# Reading side-chain swaps in an antibody against a bacterial lipoprotein

The target is a lipoprotein from Pseudomonadota, or possibly one domain of it. The site spans two helical stretches, a neighboring loop and the N-terminus.

Target sequence: MTLDYLDFDYSEDADGTGTFDAMASVQPAQLVHLQAEVARVLAWAHAGFPGECQPLEDGGTWHYDLRGSQETSAPLALEFDAETSRLSATPGFAGAPRTTVCLTLSGSADFCAGFREAFGLD

Starting antibody Fv: VH: QVQLQQWGAGLLKPSETLSLTCAVYGGSFSLRKLSWIRQPPGKGLEWIGEINHTGKTNYNPSLKSRVTMSVDTSKNQFSLKVSSVTAADTAVYFCARTDVKSPAMDVWGKGTTVTVSS VL: QSVLTQPPSASGTPGQRVSISCSGSSSNIGSTHVWWYQQLPGTAPKLLIFFNDERPSGVPDRFSGSKSGTSASLAISGLRSEDEADYYCAARDKSTYGLVFGTGTKVTVL

Co-folded model of the target and the binder:
């Protein structure tokens, strides 16, 4: 499997427990593909470590945090009238919404090594 | 390139313990699981269970009371034991490696025929 | 409990499309993913499909999988004589975490 949108940064503690952090921000045309990547990653983890999705401190092997946000922006046309010394602001058309997804995976040394192998991370 | 080689006793009497071994050759087994699957004559596949390289097991609930799996990581050898066999345990027994990526049983042994006499 | 139900047989002539259904429950197919295995006569099974619809390297694209609700389907387009085999679906059960196979479908090429 290759990941076109999620780019994971990895960090590891002294015990070999690790965390993968990815953030992806996409236009509407790519959203379905980003969602498919997130789903693929989580499906892999659940299939490879069935019943083990709990924080390590609770006796699990892996856990995740998945957050999303969506934003729009519109340009603002600014004009200065030198005779009145006034600034006018005219809103433009809002652009297409942008969706940002943050996916964090944390797990045991075995989980982290398996994740790197399964998705070709290093 | 990765190959699984199976062996063990093929003929048993009722109440004996079935014991099979599967060895992994030609590749890394770290992070992989080994599954045991059986197929009675003319019937479908039944998953027996799986074991990972650290010895953690997951067994078919209907067989769990009679099944033990173990691993010798220094030899990449995996063992299956089924206690108190009956004629219903007559089958071809396969071992199979679970790939890290899919994760599915992507490499299978050739099978070992086990017959439990009546 | 858990057996995934498949038709016992399916058949077609060379070049036809054959579909094999796999019916499960909300605790297996409905909550997890489906794998398909091909077993040629006298051989060990071979992986055909993983994660509902993905093909491993070396599996022809005339094999395709799909999943909807608590059911899955394997389709073989352009049927060939070498496709005569038994086909099994498989899925994990969410409550027991065990792997469950389907009952198997014998495909005959006429």
């Amino acid at each position: 499997m290759t990941l076109d949108y999620l780019d994971f940064d990895y960090s590891e503690d002294a015990d070999g427990t690790g965390t993968f952090d990815a953030m992806a921000s996409v236009q509407p045309a790519q959203l379905v593909h980003l969602q498919a990547e997130v789903a693929r990653v989580l499906a892999w983890a659940h299939a490879g470590f069935p019943g083990e999705c709990q924080p390590l401190e609770d006796g699990g092997t892996w856990h995740y945090d998945l957050r999303g946000s969506q934003e729009t922006s519109a340009p603002l046309a600014l004009e200065f009238d030198a005779e009145t010394s006034r600034l006018s602001a005219t809103p433009g058309f809002a652009g297409a919404p942008r969706t940002t997804v943050c996916l964090t995976l944390s797990g045991s040394a075995d989980f982290c090594a398996g994740f790197r192998e399964a998705f070709g991370l290093d | 390139q990765v190959q699984l080689q199976q062996w063990g006793a093929g003929l048993l009497k009722p109440s004996e313990t079935l014991s099979l071994t599967c060895a992994v050759y030609g590749g890394s087994f770290s992070l992989r699981k080994l599954s045991w699957i059986r197929q009675p004559p003319g019937k479908g596949l039944e998953w027996i269970g799986e074991i990972n390289h650290t010895g953690k097991t997951n067994y078919n609930p209907s067989l769990k009371s009679r099944v033990t799996m173990s691993v010798d990581t220094s030899k990449n050898q995996f063992s299956l034991k089924v206690s108190s066999v009956t004629a219903a345990d007559t089958a071809v027994y396969f071992c199979a490696r679970t790939d890290v990526k899919s994760p599915a049983m992507d490499v299978w042994g050739k099978g070992t025929t086990v017959t439990v006499s009546s | 409990q858990s057996v995934l139900t498949q038709p016992p047989s399916a058949s077609g002539t060379p070049g036809q499309r054959v579909s094999i259904s796999c019916s499960g429950s909300s605790s297996n197919i409905g909550s997890t993913h489906v794998w398909w295995y091909q077993q040629l006569p006298g051989t060990a099974p071979k992986l055909l499909i993983f994660f509902n619809d993905e093909r491993p390297s070396g599996v022809p694209d005339r094999f395709s999988g799909s999943k909807s609700g608590t059911s899955a389907s394997l389709a073989i387009s352009g049927l060939r004589s070498e496709d005569e085999a038994d086909y099994y679906c498989a899925a994990r059960d969410k409550s027991t975490y065990g792997l469950v196979f389907g009952t198997g479908t014998k495909v005959t090429v006429l």

Antibody residues carry H: for the heavy chain or L: for the light chain and are numbered sequentially along each. Target residues have no prefix. Each variant is made from the best design so far, called the parent sequence, and compared with it. All structures and effects here are model predictions, untested by experiment.

1. What happens with H:L31R/H:K101H/L:Y97K? Predicted binding is far weaker. In the parent sequence, H:L31 rests against D110 and A113, H:K101 against A118, and L:Y97 against P50 and G51. The variant cannot be placed reliably on the target. The new positive charges may suit these packing roles poorly, but no single swap can be blamed.

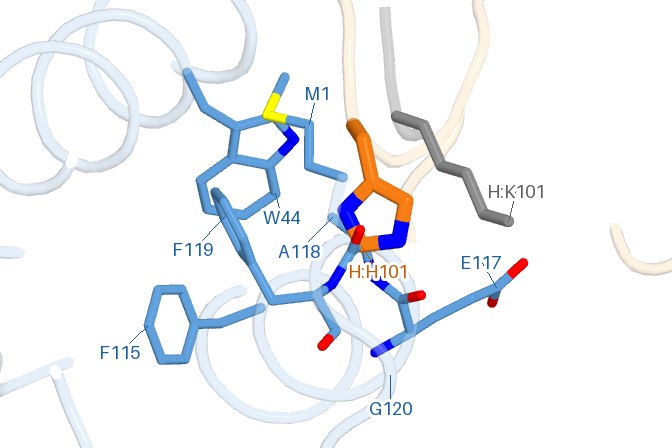
H:K101H is overlaid on the parent pose near W44, E117 and A118, with the old side chain gray, the new one orange and target residues blue. The close-ups each come from a single predicted structure, whose polar contacts are dashed; the text goes by what most predictions agree on, which may be fewer bonds.

2. What does L:F51E do in CDR-L2? It is expected to reduce affinity sharply. The phenylalanine lies across M1, A43, W44 and A47, a nonpolar patch, and with glutamate no dependable binding arrangement emerges. A carboxylate would probably have to shed water there without gaining a charged partner.

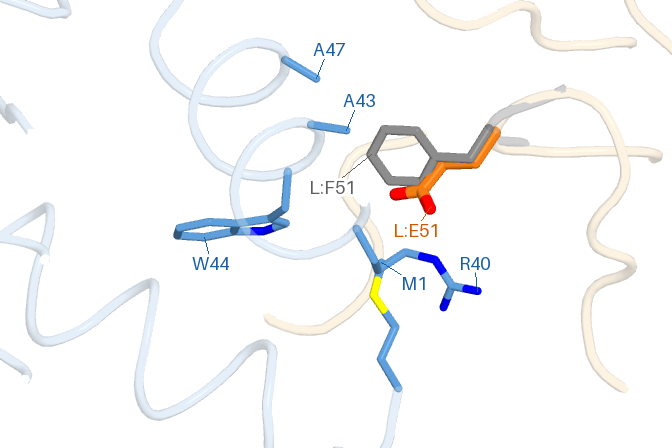
L:F51E is overlaid on the parent pose beside M1, R40, A43, W44 and A47.

3. How does L:E54M, in the same loop, fare? The variant is predicted to bind worse. Glutamate lies against R40 and forms a salt bridge with it, whereas methionine makes no lasting target contact. The missing charge pair is the likely cost.

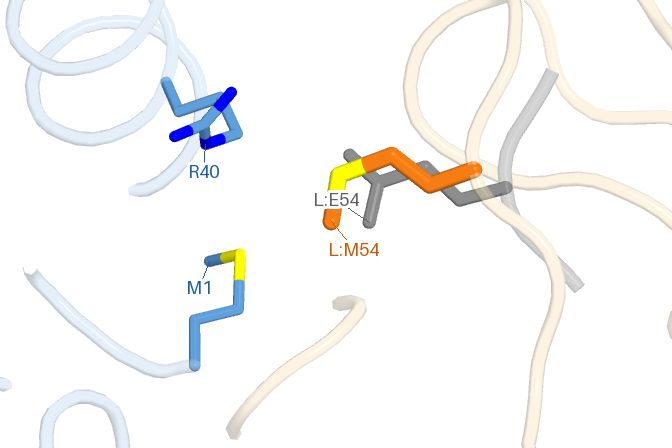
L:E54M is shown with M1 and R40.

4. What comes of H:V100L/L:F51K/L:R92K? The combination is computed to be very unfavorable, and its position on the target is uncertain. H:V100, in CDR-H3, normally nestles against G114, E117 and A118 while its backbone hydrogen-bonds to W44. L:R92, in CDR-L3, touches P50. Leucine may crowd the helix, and L:K51 would bring charge to the nonpolar patch, though these effects cannot be separated.

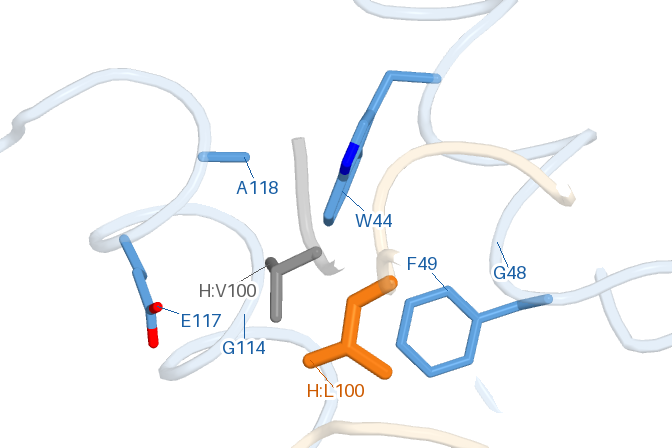
H:V100L is superimposed on the parent pose among W44, G114, E117 and A118.

5. And H:L31I/L:F50L/L:F51S? Predicted binding is again much weaker, with no trustworthy bound structure. The swap facing D110 and A113 is conservative, and the framework residue L:F50 has no stable target contact to lose. That makes the small, polar serine replacing the L:F51 ring a plausible but unproven cause.

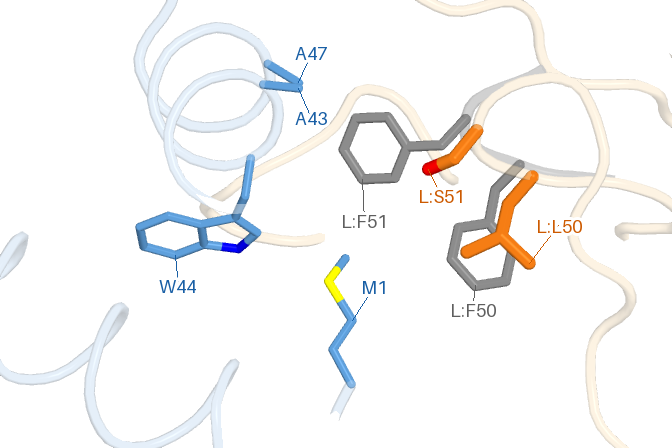
L:F50L/L:F51S is overlaid on the parent pose with M1, A43, W44 and A47.

6. What is the effect of H:K101V/H:P103S/L:Y97D? These swaps are expected to reduce affinity greatly. They replace the residues that meet A118, A47 and G48, and P50 and G51, respectively, and the new contacts are too uncertain to read. Losing proline might loosen CDR-H3, while aspartate offers little nonpolar surface to P50.

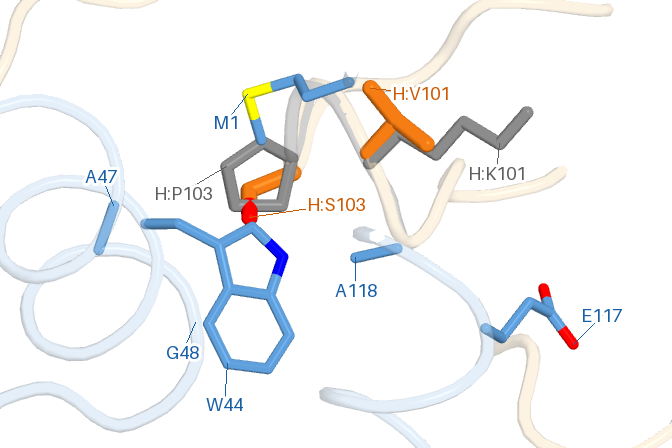
H:K101V/H:P103S appears with W44, A47, G48, E117 and A118.

7. What does H:V100Q do alone? It is predicted to bind far worse, and the model no longer settles on a convincing complex. The hydrogen bond to W44 uses the backbone, which glutamine also has, so the trouble probably begins with the side chain. A longer, polar group may fit badly where compact valine meets G114, E117 and A118.

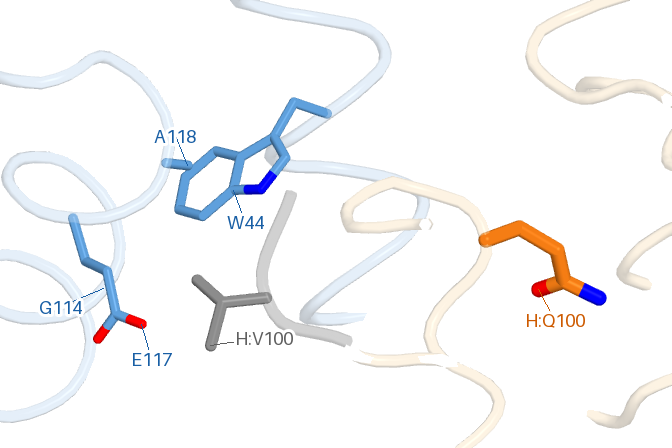
H:V100Q is set on the parent pose beside W44, G114, E117 and A118.

8. How about H:V100A/H:P103G/L:F51M? This set is computed to be strongly unfavorable, leaving the binding geometry unresolved. It adds no charge, but it trims the side chain facing G114 and A118 and removes the rings that meet A47. Lost packing and a floppier CDR-H3 could both contribute.

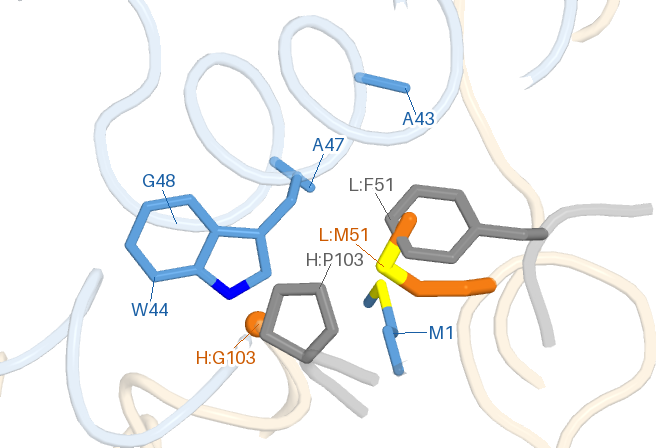
H:P103G/L:F51M is shown with M1, A43, W44, A47 and G48.

9. What changes with L:Y97L in CDR-L3? Predicted binding is about the same. Leucine covers P50 and G51 as tyrosine does, suggesting that neither the aromatic ring nor its hydroxyl is essential. The parent sequence keeps tyrosine.

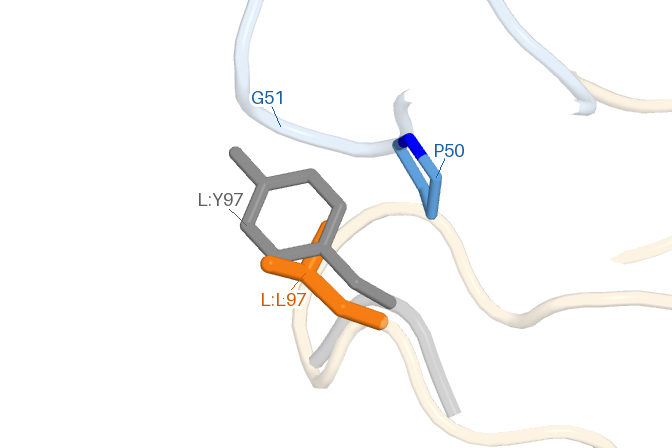
L:Y97L is shown beside P50 and G51.

10. And L:Y97G at the same position? Predicted binding is weaker. Glycine only grazes P50 and loses G51, so a side chain large enough to reach this loop seems to matter. The starting design remains the parent sequence.

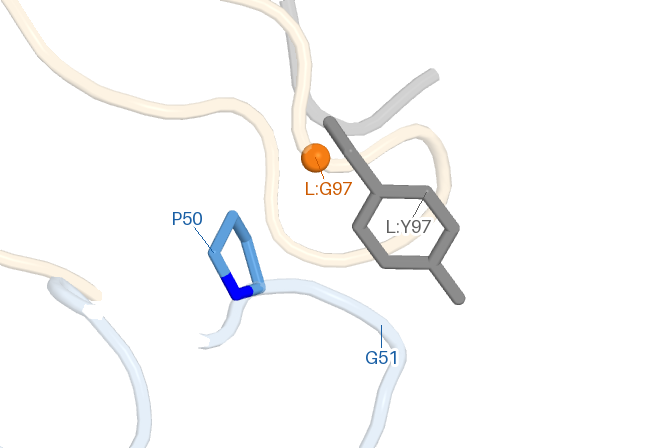
L:Y97G is shown beside P50 and G51.

11. What follows from L:L99W, further along CDR-L3? The swap is expected to enhance affinity and is carried forward. Neither leucine nor tryptophan consistently touches the target, but H:K33 gains a salt bridge with E52. The larger side chain may act indirectly, by adjusting how the antibody's loops sit together.

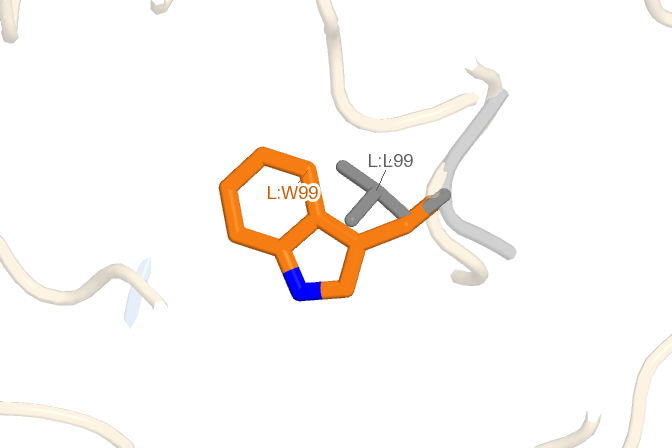
L:L99W is shown with no target residue close enough to draw.

12. How does the new parent sequence respond to H:K101R/H:P103F/L:R92M? The variant is predicted to bind much worse and is set aside. H:R101 retains A118 and adds a hydrogen bond to the E117 backbone, while H:F103 meets W44, A47 and G48, as proline does in this parent. However, L:R92M trades a hydrogen bond to the A47 backbone and contact with P50 for simple packing against A47. Elsewhere, H:K33 loses its hydrogen bond to the G48 backbone and its bridge to E52, and L:W35 leaves A47. These losses plausibly outweigh the added bond.

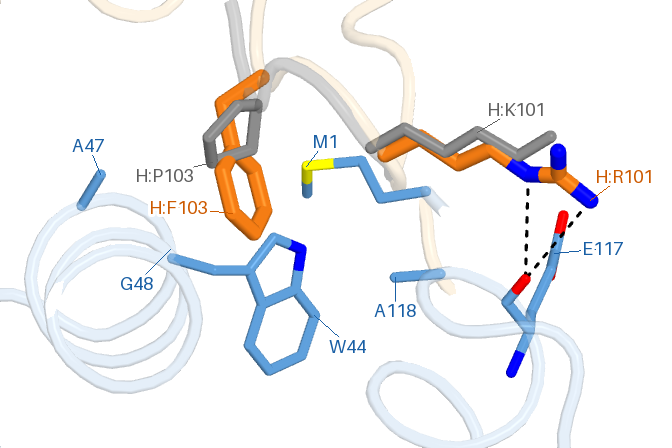
H:K101R/H:P103F appears with W44, A47, G48, E117 and A118.

13. What does H:T98S do in CDR-H3? It is computed to be favorable and joins L:L99W in the parent sequence. Serine is one methyl group smaller, and neither residue keeps a contact with the target. The salt bridge between H:K33 and E52 disappears, so the contacts do not explain this gain.

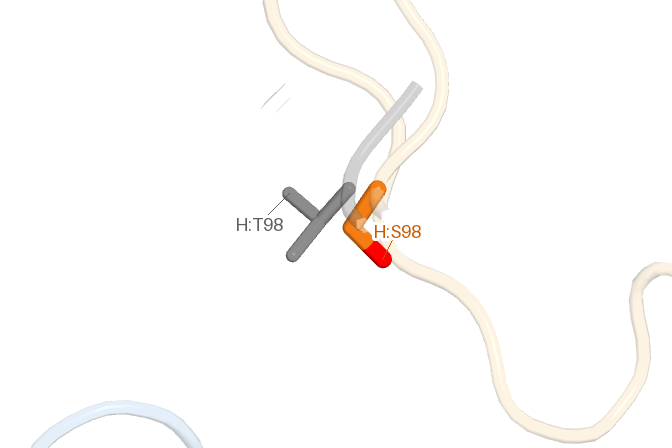
H:T98S is shown with no target residue near enough to include.

14. What results from H:F29I/H:K33F/H:A104G? Predicted binding is stronger, and all three swaps are kept. In CDR-H1, H:K33F exchanges a hydrogen bond to the G48 backbone for packing against G48 and P50. The other two positions, in CDR-H1 and CDR-H3, have no persistent target contact before or after. Elsewhere, H:V100 gains packing against W44 and L:E54 against R40, while H:P103 loses W44 and G48, and L:W35 loses A47. An aromatic ring may suit the glycine and proline surface, but the credit belongs to the set.

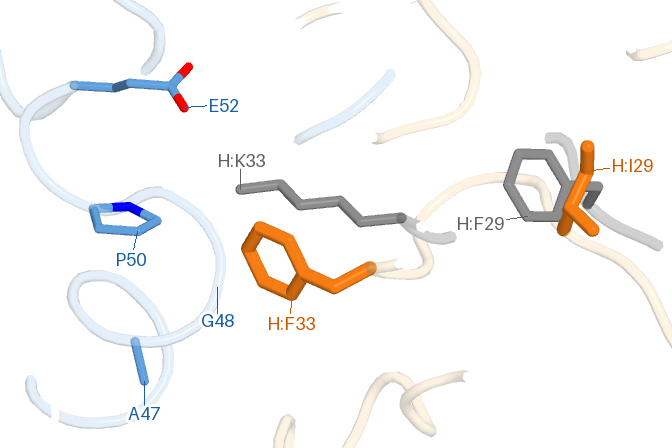
H:F29I/H:K33F is shown with A47, G48, P50 and E52.

The best design overall is variant 14, which carries H:F29I/H:K33F/H:T98S/H:A104G/L:L99W. It is predicted to bind far better than the start, with a confidently modelled interface.

Final sequence: VH: QVQLQQWGAGLLKPSETLSLTCAVYGGSISLRFLSWIRQPPGKGLEWIGEINHTGKTNYNPSLKSRVTMSVDTSKNQFSLKVSSVTAADTAVYFCARSDVKSPGMDVWGKGTTVTVSS VL: QSVLTQPPSASGTPGQRVSISCSGSSSNIGSTHVWWYQQLPGTAPKLLIFFNDERPSGVPDRFSGSKSGTSASLAISGLRSEDEADYYCAARDKSTYGWVFGTGTKVTVL

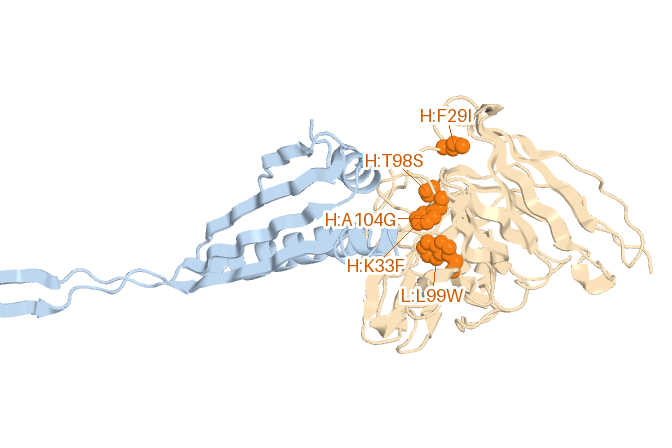
The whole final complex is shown with the target pale blue, the antibody pale orange and side chains that differ from the start as orange spheres.

Against this target, the predictions favor a nonpolar center: an aromatic ring at L:F51 over A43, W44 and A47, and compact H:V100 against W44, G114 and A118, with H:P103 beside A47. Near P50 they favor a substantial side chain at L:Y97, where leucine also serves, and H:F33 together with its companion swaps. Around this center sit complementary charges: L:E54 with R40, H:R32 with E117 and H:K56 with E52, although only the first pair is probed here. Away from direct contact, H:S98 and L:W99 each improve predicted binding.

The predictions argue against placing charge on the nonpolar patch, putting a long polar side chain at H:V100, removing the acid opposite R40 or cutting L:Y97 back to glycine. Every variant that replaces H:P103 also fares poorly, though always alongside other swaps, so keeping that proline is the cautious choice.